The binder covers a patch of a DUF5655 domain-containing protein from Poseidonia sp., where aromatic and aliphatic side chains lie among lysines, arginines and a serine-containing loop.

Target sequence: MAMPARIAGPENFFQSILPRFTAQHFNDAPAIVPRVIFAYPSMRRDFKGVELAESVKNASFLSLWDTISTVVRDCAKGLEIAVDEPGDLFVKTEHGRPFARVRIQKQHVGIYLLPLYYFPEVLPEALLKKKSGKSTLKFQHGDVDILHELSTLLENCLAFIEYY

Starting binder sequence: MDEEEEELEDLLEVLLRPGFKDEDLFNFINAVDDMDFGEEDSNKFDSLIAQIDAAARAGDWRRVRRLVRQARRAFRRWVRRRRR

This is the structural model for those sequences.
């Protein structure tokens, strides 16, 4: 029922001097075929003798990382993808500010959210137990069932991209 | 020194450079969140991060450098305590 009145953003949000998102569209938005290749365990085995990218600190997390990254890509369509490699997805706002990063770490997959740092209220109660510090959620192999809550978190974060 | 500690030290060095980017502070925040600091040390870093952010938004780069050096000293002290 409520269409909430827009809460006036604080005047203390400085606009970043970083380059604005240009009118350039994202190249090849649905053309991330390497993700599919890395999602198949048999394709990983075909890399015998080849070192994994530095961003893949623990290859056992590639499937979880890919699942979380897919949610981020789907929710953040139209935002700038600054880094997109196995084990490291980094998305920025159209103003060049960090929005979300998804990284494989040694013992978890981290999702790092700058909107969460500034606006803790974006975090759904169901995800509180996965929060680490102020900007971060940590996921491990047993956490697949709670990942459906990420869409809500990311949509809440998107509502604040003009205010941090 | 383990890899996480090296990464955080490297991020502090980036923050000491003139004109660090928003992503550099974001990466430092993330590294702090990934560290296994106790509650007291986490609060110290959170306070320093908030002050660094405010100083950088104000363009007070001299204050930014002083605060980042404080964070580096606090981190190095924490590392030393942990290894005793």
């Amino acid at each position: 029922m409520a269409m909430p009145a827009r809460i006036a953003g604080p005047e203390n949000f400085f606009q970043s001097i970083l380059p604005r998102f240009t009118a350039q569209h994202f190249n090849d938005a649905p053309a991330i075929v390497p993700r599919v290749i890395f999602a198949y365990p048999s394709m990983r085995r075909d890399f015998k003798g080849v070192e994994l990218a530095e961003s893949v600190k623990n290859a056992s997390f590639l499937s979880l990382w890919d699942t979380i990254s897919t949610v981020v890509r789907d929710c953040a369509k139209g935002l700038e993808i600054a880094v997109d490699e196995p084990g490291d997805l980094f998305v920025k706002t159209e103003h060049g500010r960090p929005f979300a990063r998804v990284r494989i770490q040694k013992q978890h997959v981290g999702i790092y959210l700058l909107p969460l740092y500034y606006f803790p209220e974006v975090l759904p109660e169901a995800l509180l137990k996965k929060k680490s510090g102020k900007s971060t959620l940590k996921f491990q192999h047993g956490d697949v069932d709670i990942l459906h809550e990420l869409s809500t978190l990311l949509e809440n974060c998107l509502a604040f991209i003009e205010y941090y | 020194m383990d890899e996480e500690e090296e990464e955080l030290e490297d991020l502090l060095e980036v923050l000491l450079r003139p004109g660090f980017k928003d992503e550099d502070l974001f990466n430092f925040i993330n590294a702090v969140d990934d560290m296994d600091f106790g509650e007291e040390d986490s609060n110290k870093f959170d306070s320093l991060i908030a002050q660094i952010d405010a100083a950088a938004r104000a363009g007070d780069w001299r204050r930014v450098r002083r605060l980042v050096r404080q964070a580096r000293r606090a981190f190095r002290r924490w590392v030393r305590r942990r290894r005793r």

The binder's second helix lies across target F90, P98, Y112 and L114 and reaches the S132–T136 segment. Its third helix meets target Y117 and Y118, while its first offers acidic groups to target K57, R103 and K106. All structures and binding outcomes here are computed, and none is measured.

Edited residues belong to the binder, and their contact partners to the target. Each variant is compared with the current lead, initially the starting design, and its edits are kept only if it ranks higher.

## Variant 1

E7→D shortens a first-helix residue that forms salt bridges with K57 and R103. D34→N neutralizes a second-helix residue hydrogen-bonded to Q105, H108 and Y112. The variant ranks far lower. D7 finds no steady partner, and N34 keeps only the bond to Y112. Lost reach or lost charge could be responsible.

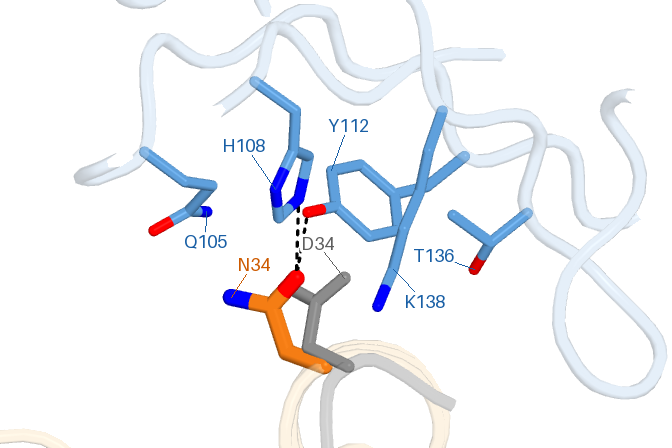
D34→N near target Q105, H108 and Y112, with the old side chain gray, the new one orange and target residues blue. The close-ups each come from a single predicted structure, whose polar contacts are dashed; a bond that most other predictions lack is treated as absent in the text.

## Variant 2

D46→W and A50→W add bulk to the third helix, where D46 rests against K134 and A50 grazes Y117. A much weaker binder is expected. W46 reaches Y117 and K134, but W50 still only skims Y117. The binder moves, and its N30 loses a hydrogen bond to S135, suggesting that the paired indoles are hard to accommodate.

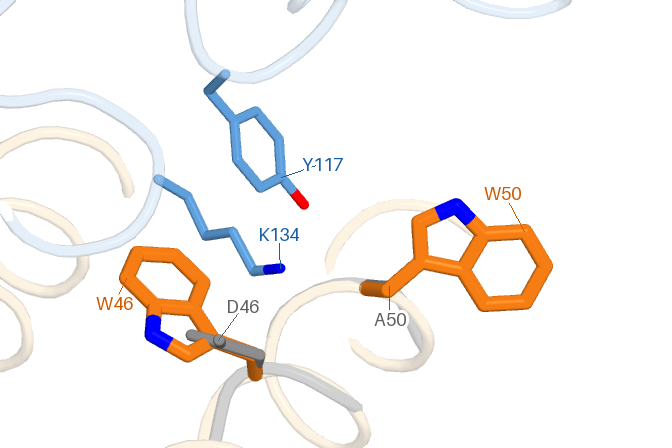
D46→W and A50→W beside target Y117 and K134, with the old binder overlaid on the new pose.

## Variant 3

N30→D and D34→N swap an amide and an acid along the second helix. N30 lies against Y112 and hydrogen-bonds to S135, while D34 bonds to Q105, H108 and Y112. This pair ranks far below the current lead. The binder shifts, D30 pairs with R103, and N34 merely touches Q105. The new salt bridge apparently cannot replace the original hydrogen bonds.

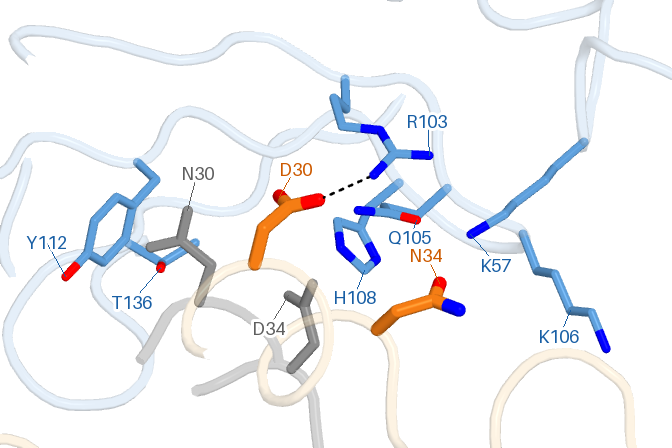
N30→D and D34→N among target R103, Q105, H108 and Y112.

## Variant 4

N27→D acidifies the second-helix residue that hydrogen-bonds to R101, and N30→D does the same beside Y112 and S135. Predicted binding is much weaker. The binder cannot be placed reliably, so contacts offer no explanation. Nearby arginines evidently do not guarantee a benefit from added negative charge.

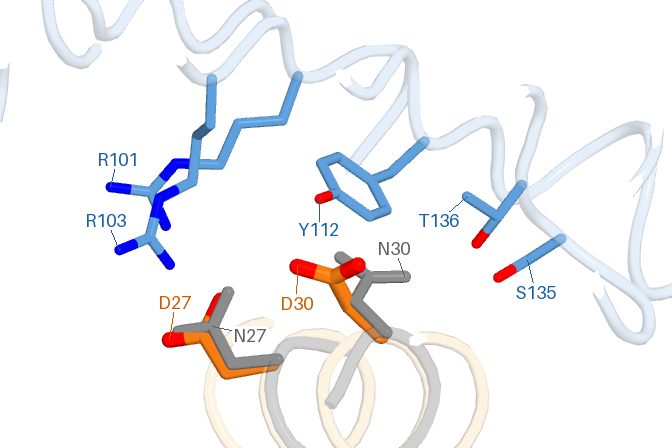
N27→D and N30→D near target R101, Y112 and S135, with the variant overlaid on the earlier pose.

## Variant 5

D24→E lengthens a second-helix residue with no steady target contact, and N30→E replaces the amide that meets Y112 and S135. The ranking falls steeply. E24 remains unengaged. E30 stays against Y112 and forms salt bridges with R101 and R103, but the S135 bond and binder E7's salt bridges disappear. An acid here may redirect the arginines without net benefit.

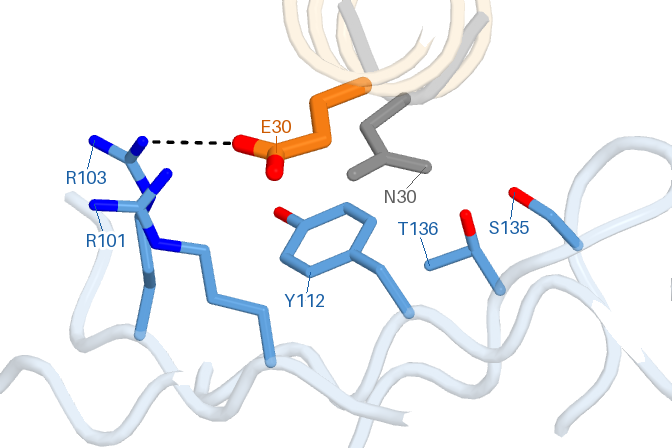
N30→E with target R101, R103, Y112 and S135.

## Variant 6

I49→V trims a third-helix side chain resting on Y117, and V79→A trims one in the fourth helix without steady target contact. The variant ranks about level with the current lead. V49 only brushes Y117, A79 stays unengaged, and binder R57 loses its bond to Y118 as the binder moves. These peripheral contacts seem to tolerate loosening.

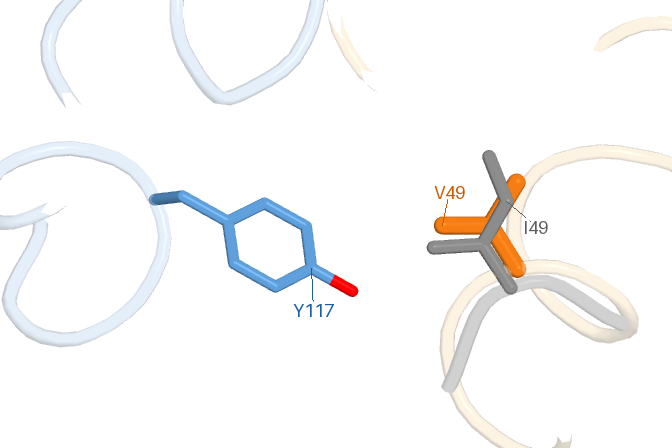
I49→V beside target Y117, with the old binder overlaid on the new pose.

## Variant 7

N30→M removes the amide next to Y112 and S135, while A50→I enlarges a residue that just reaches Y117. Expected binding is essentially unchanged. In a shifted arrangement, M30 lies against R101 and Y112, and I50 skims Y117, Y118 and K134. Nonpolar contact may substitute for the S135 bond, although binder D46 and D53 also gain polar contacts. Binder E7's salt bridges vanish without an overall penalty.

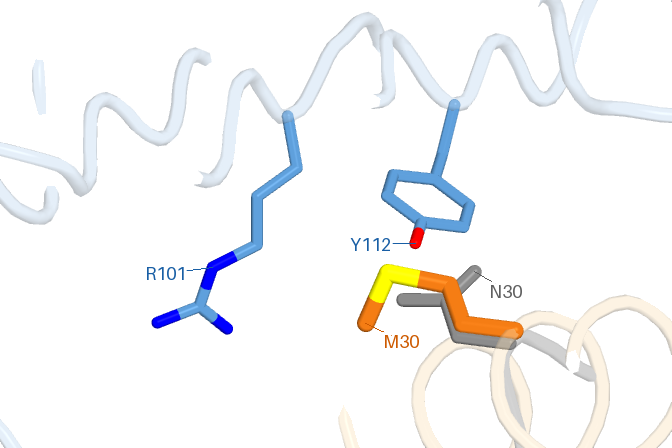
N30→M against target R101 and Y112, with the old binder overlaid on the new pose.

## Variant 8

F26→K replaces the second-helix ring nestled among F90, P98, R101, Y112, L113 and L114. D53→Y replaces a third-helix acid hydrogen-bonded to Y118. The result ranks far lower, and no dependable bound structure emerges. A positive charge plausibly suits this largely nonpolar, arginine-flanked pocket poorly, though Y53 may contribute.

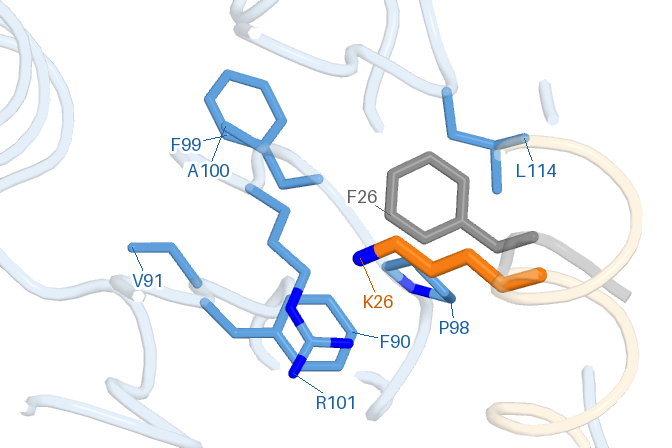
F26→K near target F90, P98, R101 and L114, with the variant overlaid on the earlier pose.

## Variant 9

E3→D shortens the first-helix salt-bridge partner of K106, and D46→F puts a ring where the acid meets K134. This variant is expected to be a weaker binder. D3 keeps the salt bridge, and F46 contacts Y117 and K134. The binder moves, however, and its D34 loses H108 while its F26 loses L113. Disturbance of the second helix may outweigh the added contact.

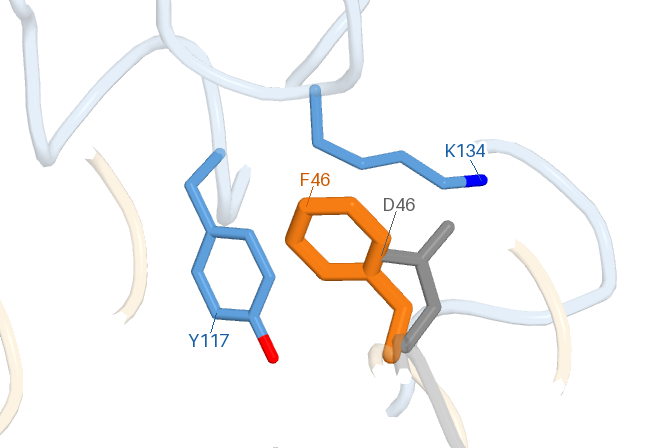
D46→F beside target Y117 and K134, with the old binder overlaid on the new pose.

## Variant 10

E3→I removes the acid paired with K106, and F26→Y adds a hydroxyl to the ring in the F90–L114 pocket. The combination ranks much lower. I3 has no lasting contact. Y26 keeps most pocket contacts and hydrogen-bonds to the backbone of R101 and Y112, yet the binder shifts. Burying the hydroxyl may cost more than those bonds return.

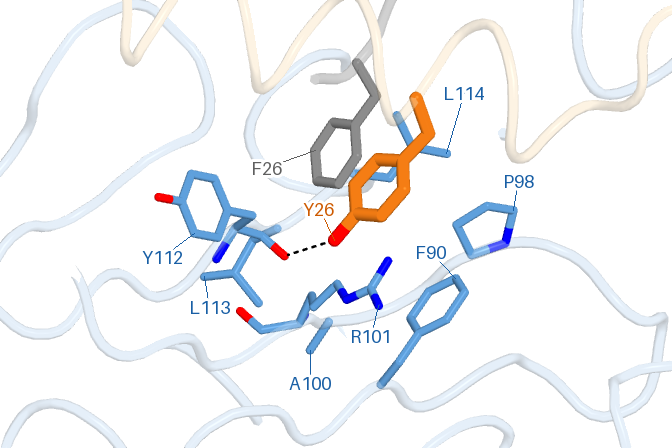
F26→Y among target F90, P98, R101, Y112 and L114.

## Variant 11

E3→K reverses the charge facing K106. D22→S alters a second-helix residue that touches P98 and forms a salt bridge with R97. The ranking hardly moves. K3 makes no steady contact, and in the repositioned binder S22 touches target F26 and hydrogen-bonds to target D28. The original salt bridges appear dispensable, or are offset by these contacts.

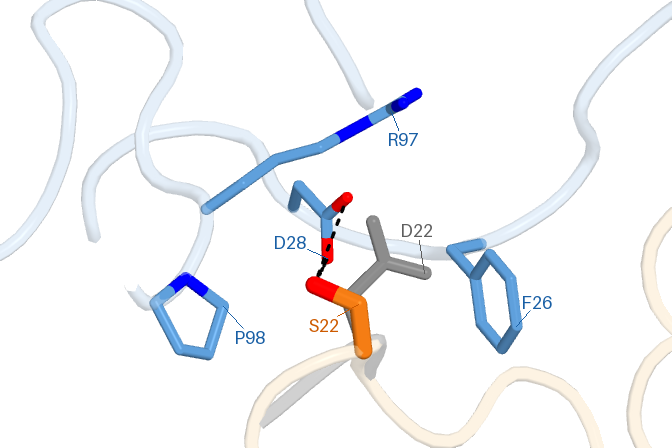
D22→S with target F26, D28, R97 and P98, with the old binder overlaid on the new pose.

## Variant 12

D33→R replaces the second-helix acid that hydrogen-bonds along S132–T136, and A50→G removes a methyl grazing Y117. A far weaker binder is predicted, with no trustworthy placement. Arginine probably cannot mimic a compact carboxylate accepting bonds from backbone amides and hydroxyls, and glycine may also destabilize the third helix.

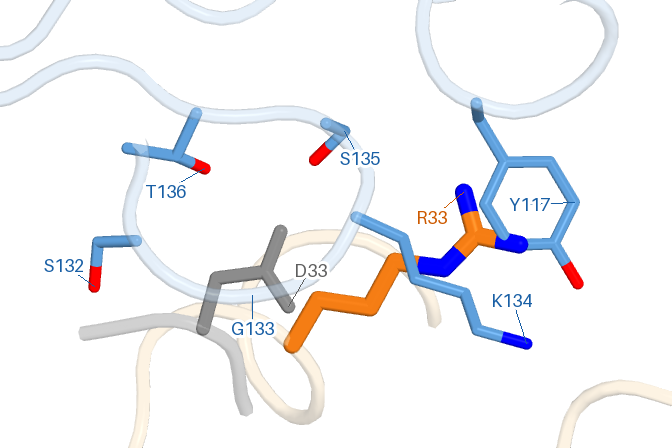
D33→R at target S132–T136, with the variant overlaid on the earlier pose.

## Variant 13

F26→Q makes the residue in the F90–L114 pocket polar, and D34→S shortens the partner of Q105, H108 and Y112. Together they rank far lower. As the binder shifts, Q26 touches F90 and bonds to R101 and R103 but leaves P98, Y112 and L114. S34 only grazes K57 and Q105. Both the vacated pocket and the lost hydrogen bonds are plausible causes.

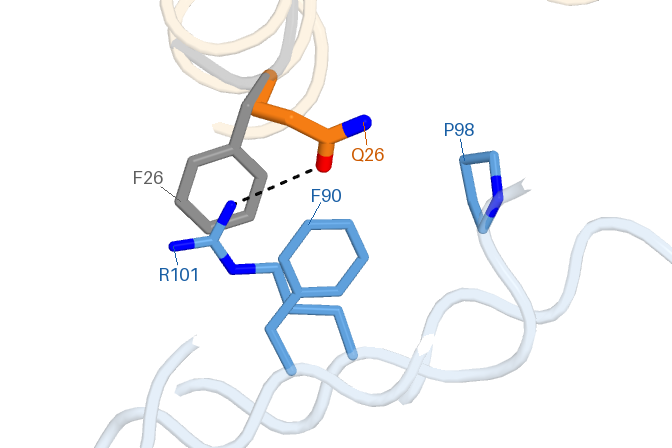
F26→Q near target F90, P98 and R101, with the old binder overlaid on the new pose.

## Variant 14

L25→F enlarges a second-helix residue with no steady target contact, and D46→Y replaces the acid against K134. The variant ranks higher and becomes the current lead, carrying both edits forward. F25 lightly touches Y118, Y46 lies against K134, and the binder resettles, losing the contacts its F26 and N27 made with R101. These changes do not clearly explain the gain. Other rings at position 46 accompany lower rankings, so aromaticity there is not a sufficient explanation.

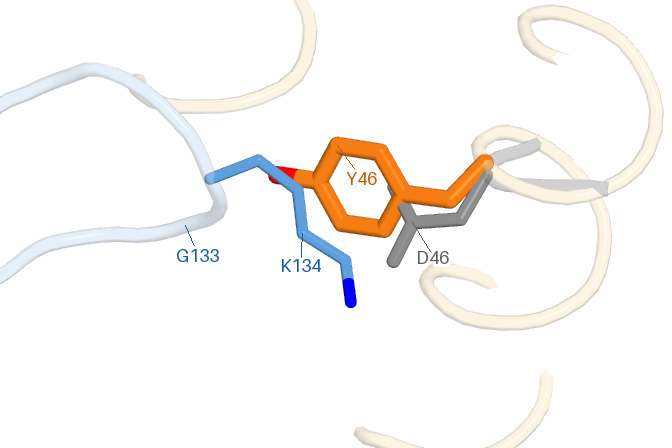
D46→Y beside target G133 and K134, with the old binder overlaid on the new pose.

## Variant 15

D22→E lengthens the acid that meets R97 and P98, and I29→L reshapes a second-helix side chain resting on Y117. This design is expected to be a stronger binder than the current lead, and both edits are kept. E22 retains its contacts and reaches L114, while L29 touches S135 as well as Y117. With the accompanying shift, binder F25 settles against Y117. A closer fit around the pocket is the likely benefit, though neither edit is isolated.

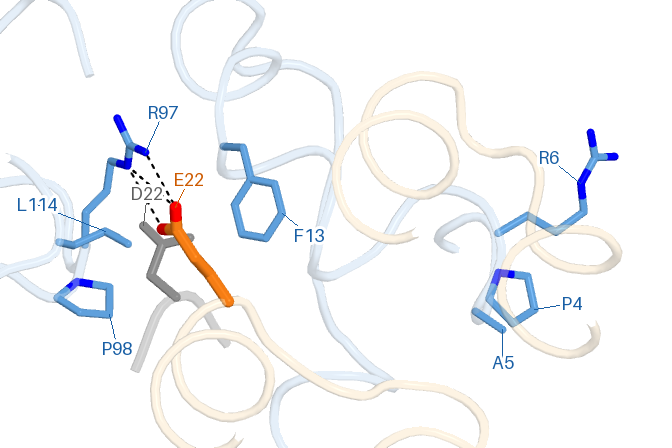
D22→E with target R97, P98 and L114.

## What the target favors

The best design overall is variant 15, which carries D22→E, L25→F, I29→L and D46→Y. It ranks higher than the start, and its interface is predicted with confidence.

Final binder sequence: MDEEEEELEDLLEVLLRPGFKEEDFFNFLNAVDDMDFGEEDSNKFYSLIAQIDAAARAGDWRRVRRLVRQARRAFRRWVRRRRR

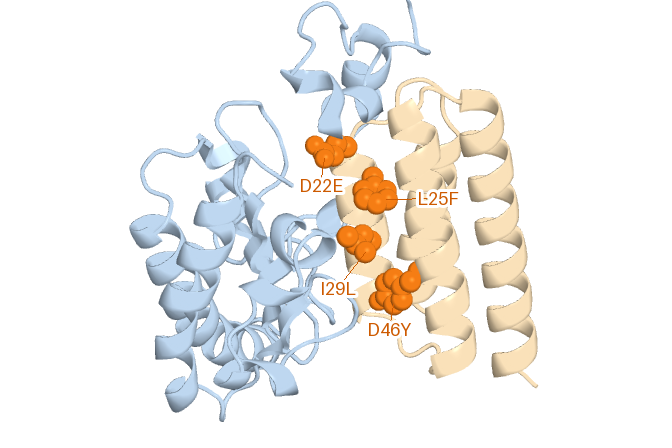
The final complex, with the target pale blue, the binder pale orange and side chains that differ from the start as orange spheres.

Because edits come in pairs, preferences at single positions are inferences. The predictions favor an interface built around the binder's second helix: phenylalanine at 26 in the target's F90, P98, Y112 and L114 pocket, aspartate at 33 against target S132–T136, and aspartate at 34 beside target Y112. Binder position 30 appears to suit a neutral side chain, either asparagine or methionine.

Around this core, the favored design has glutamate at 22 reaching target R97 and L114, nonpolar F25 and L29 against target Y117, and tyrosine at 46 against target G133 and K134. The first helix's salt bridges seem less important.

The predictions argue against polar or charged replacements at 26, acids at 30, arginine at 33, loss of the carboxylate at 34, and paired tryptophans at 46 and 50. Despite the target's many basic residues, they favor a close fit that preserves the core over additional salt bridges.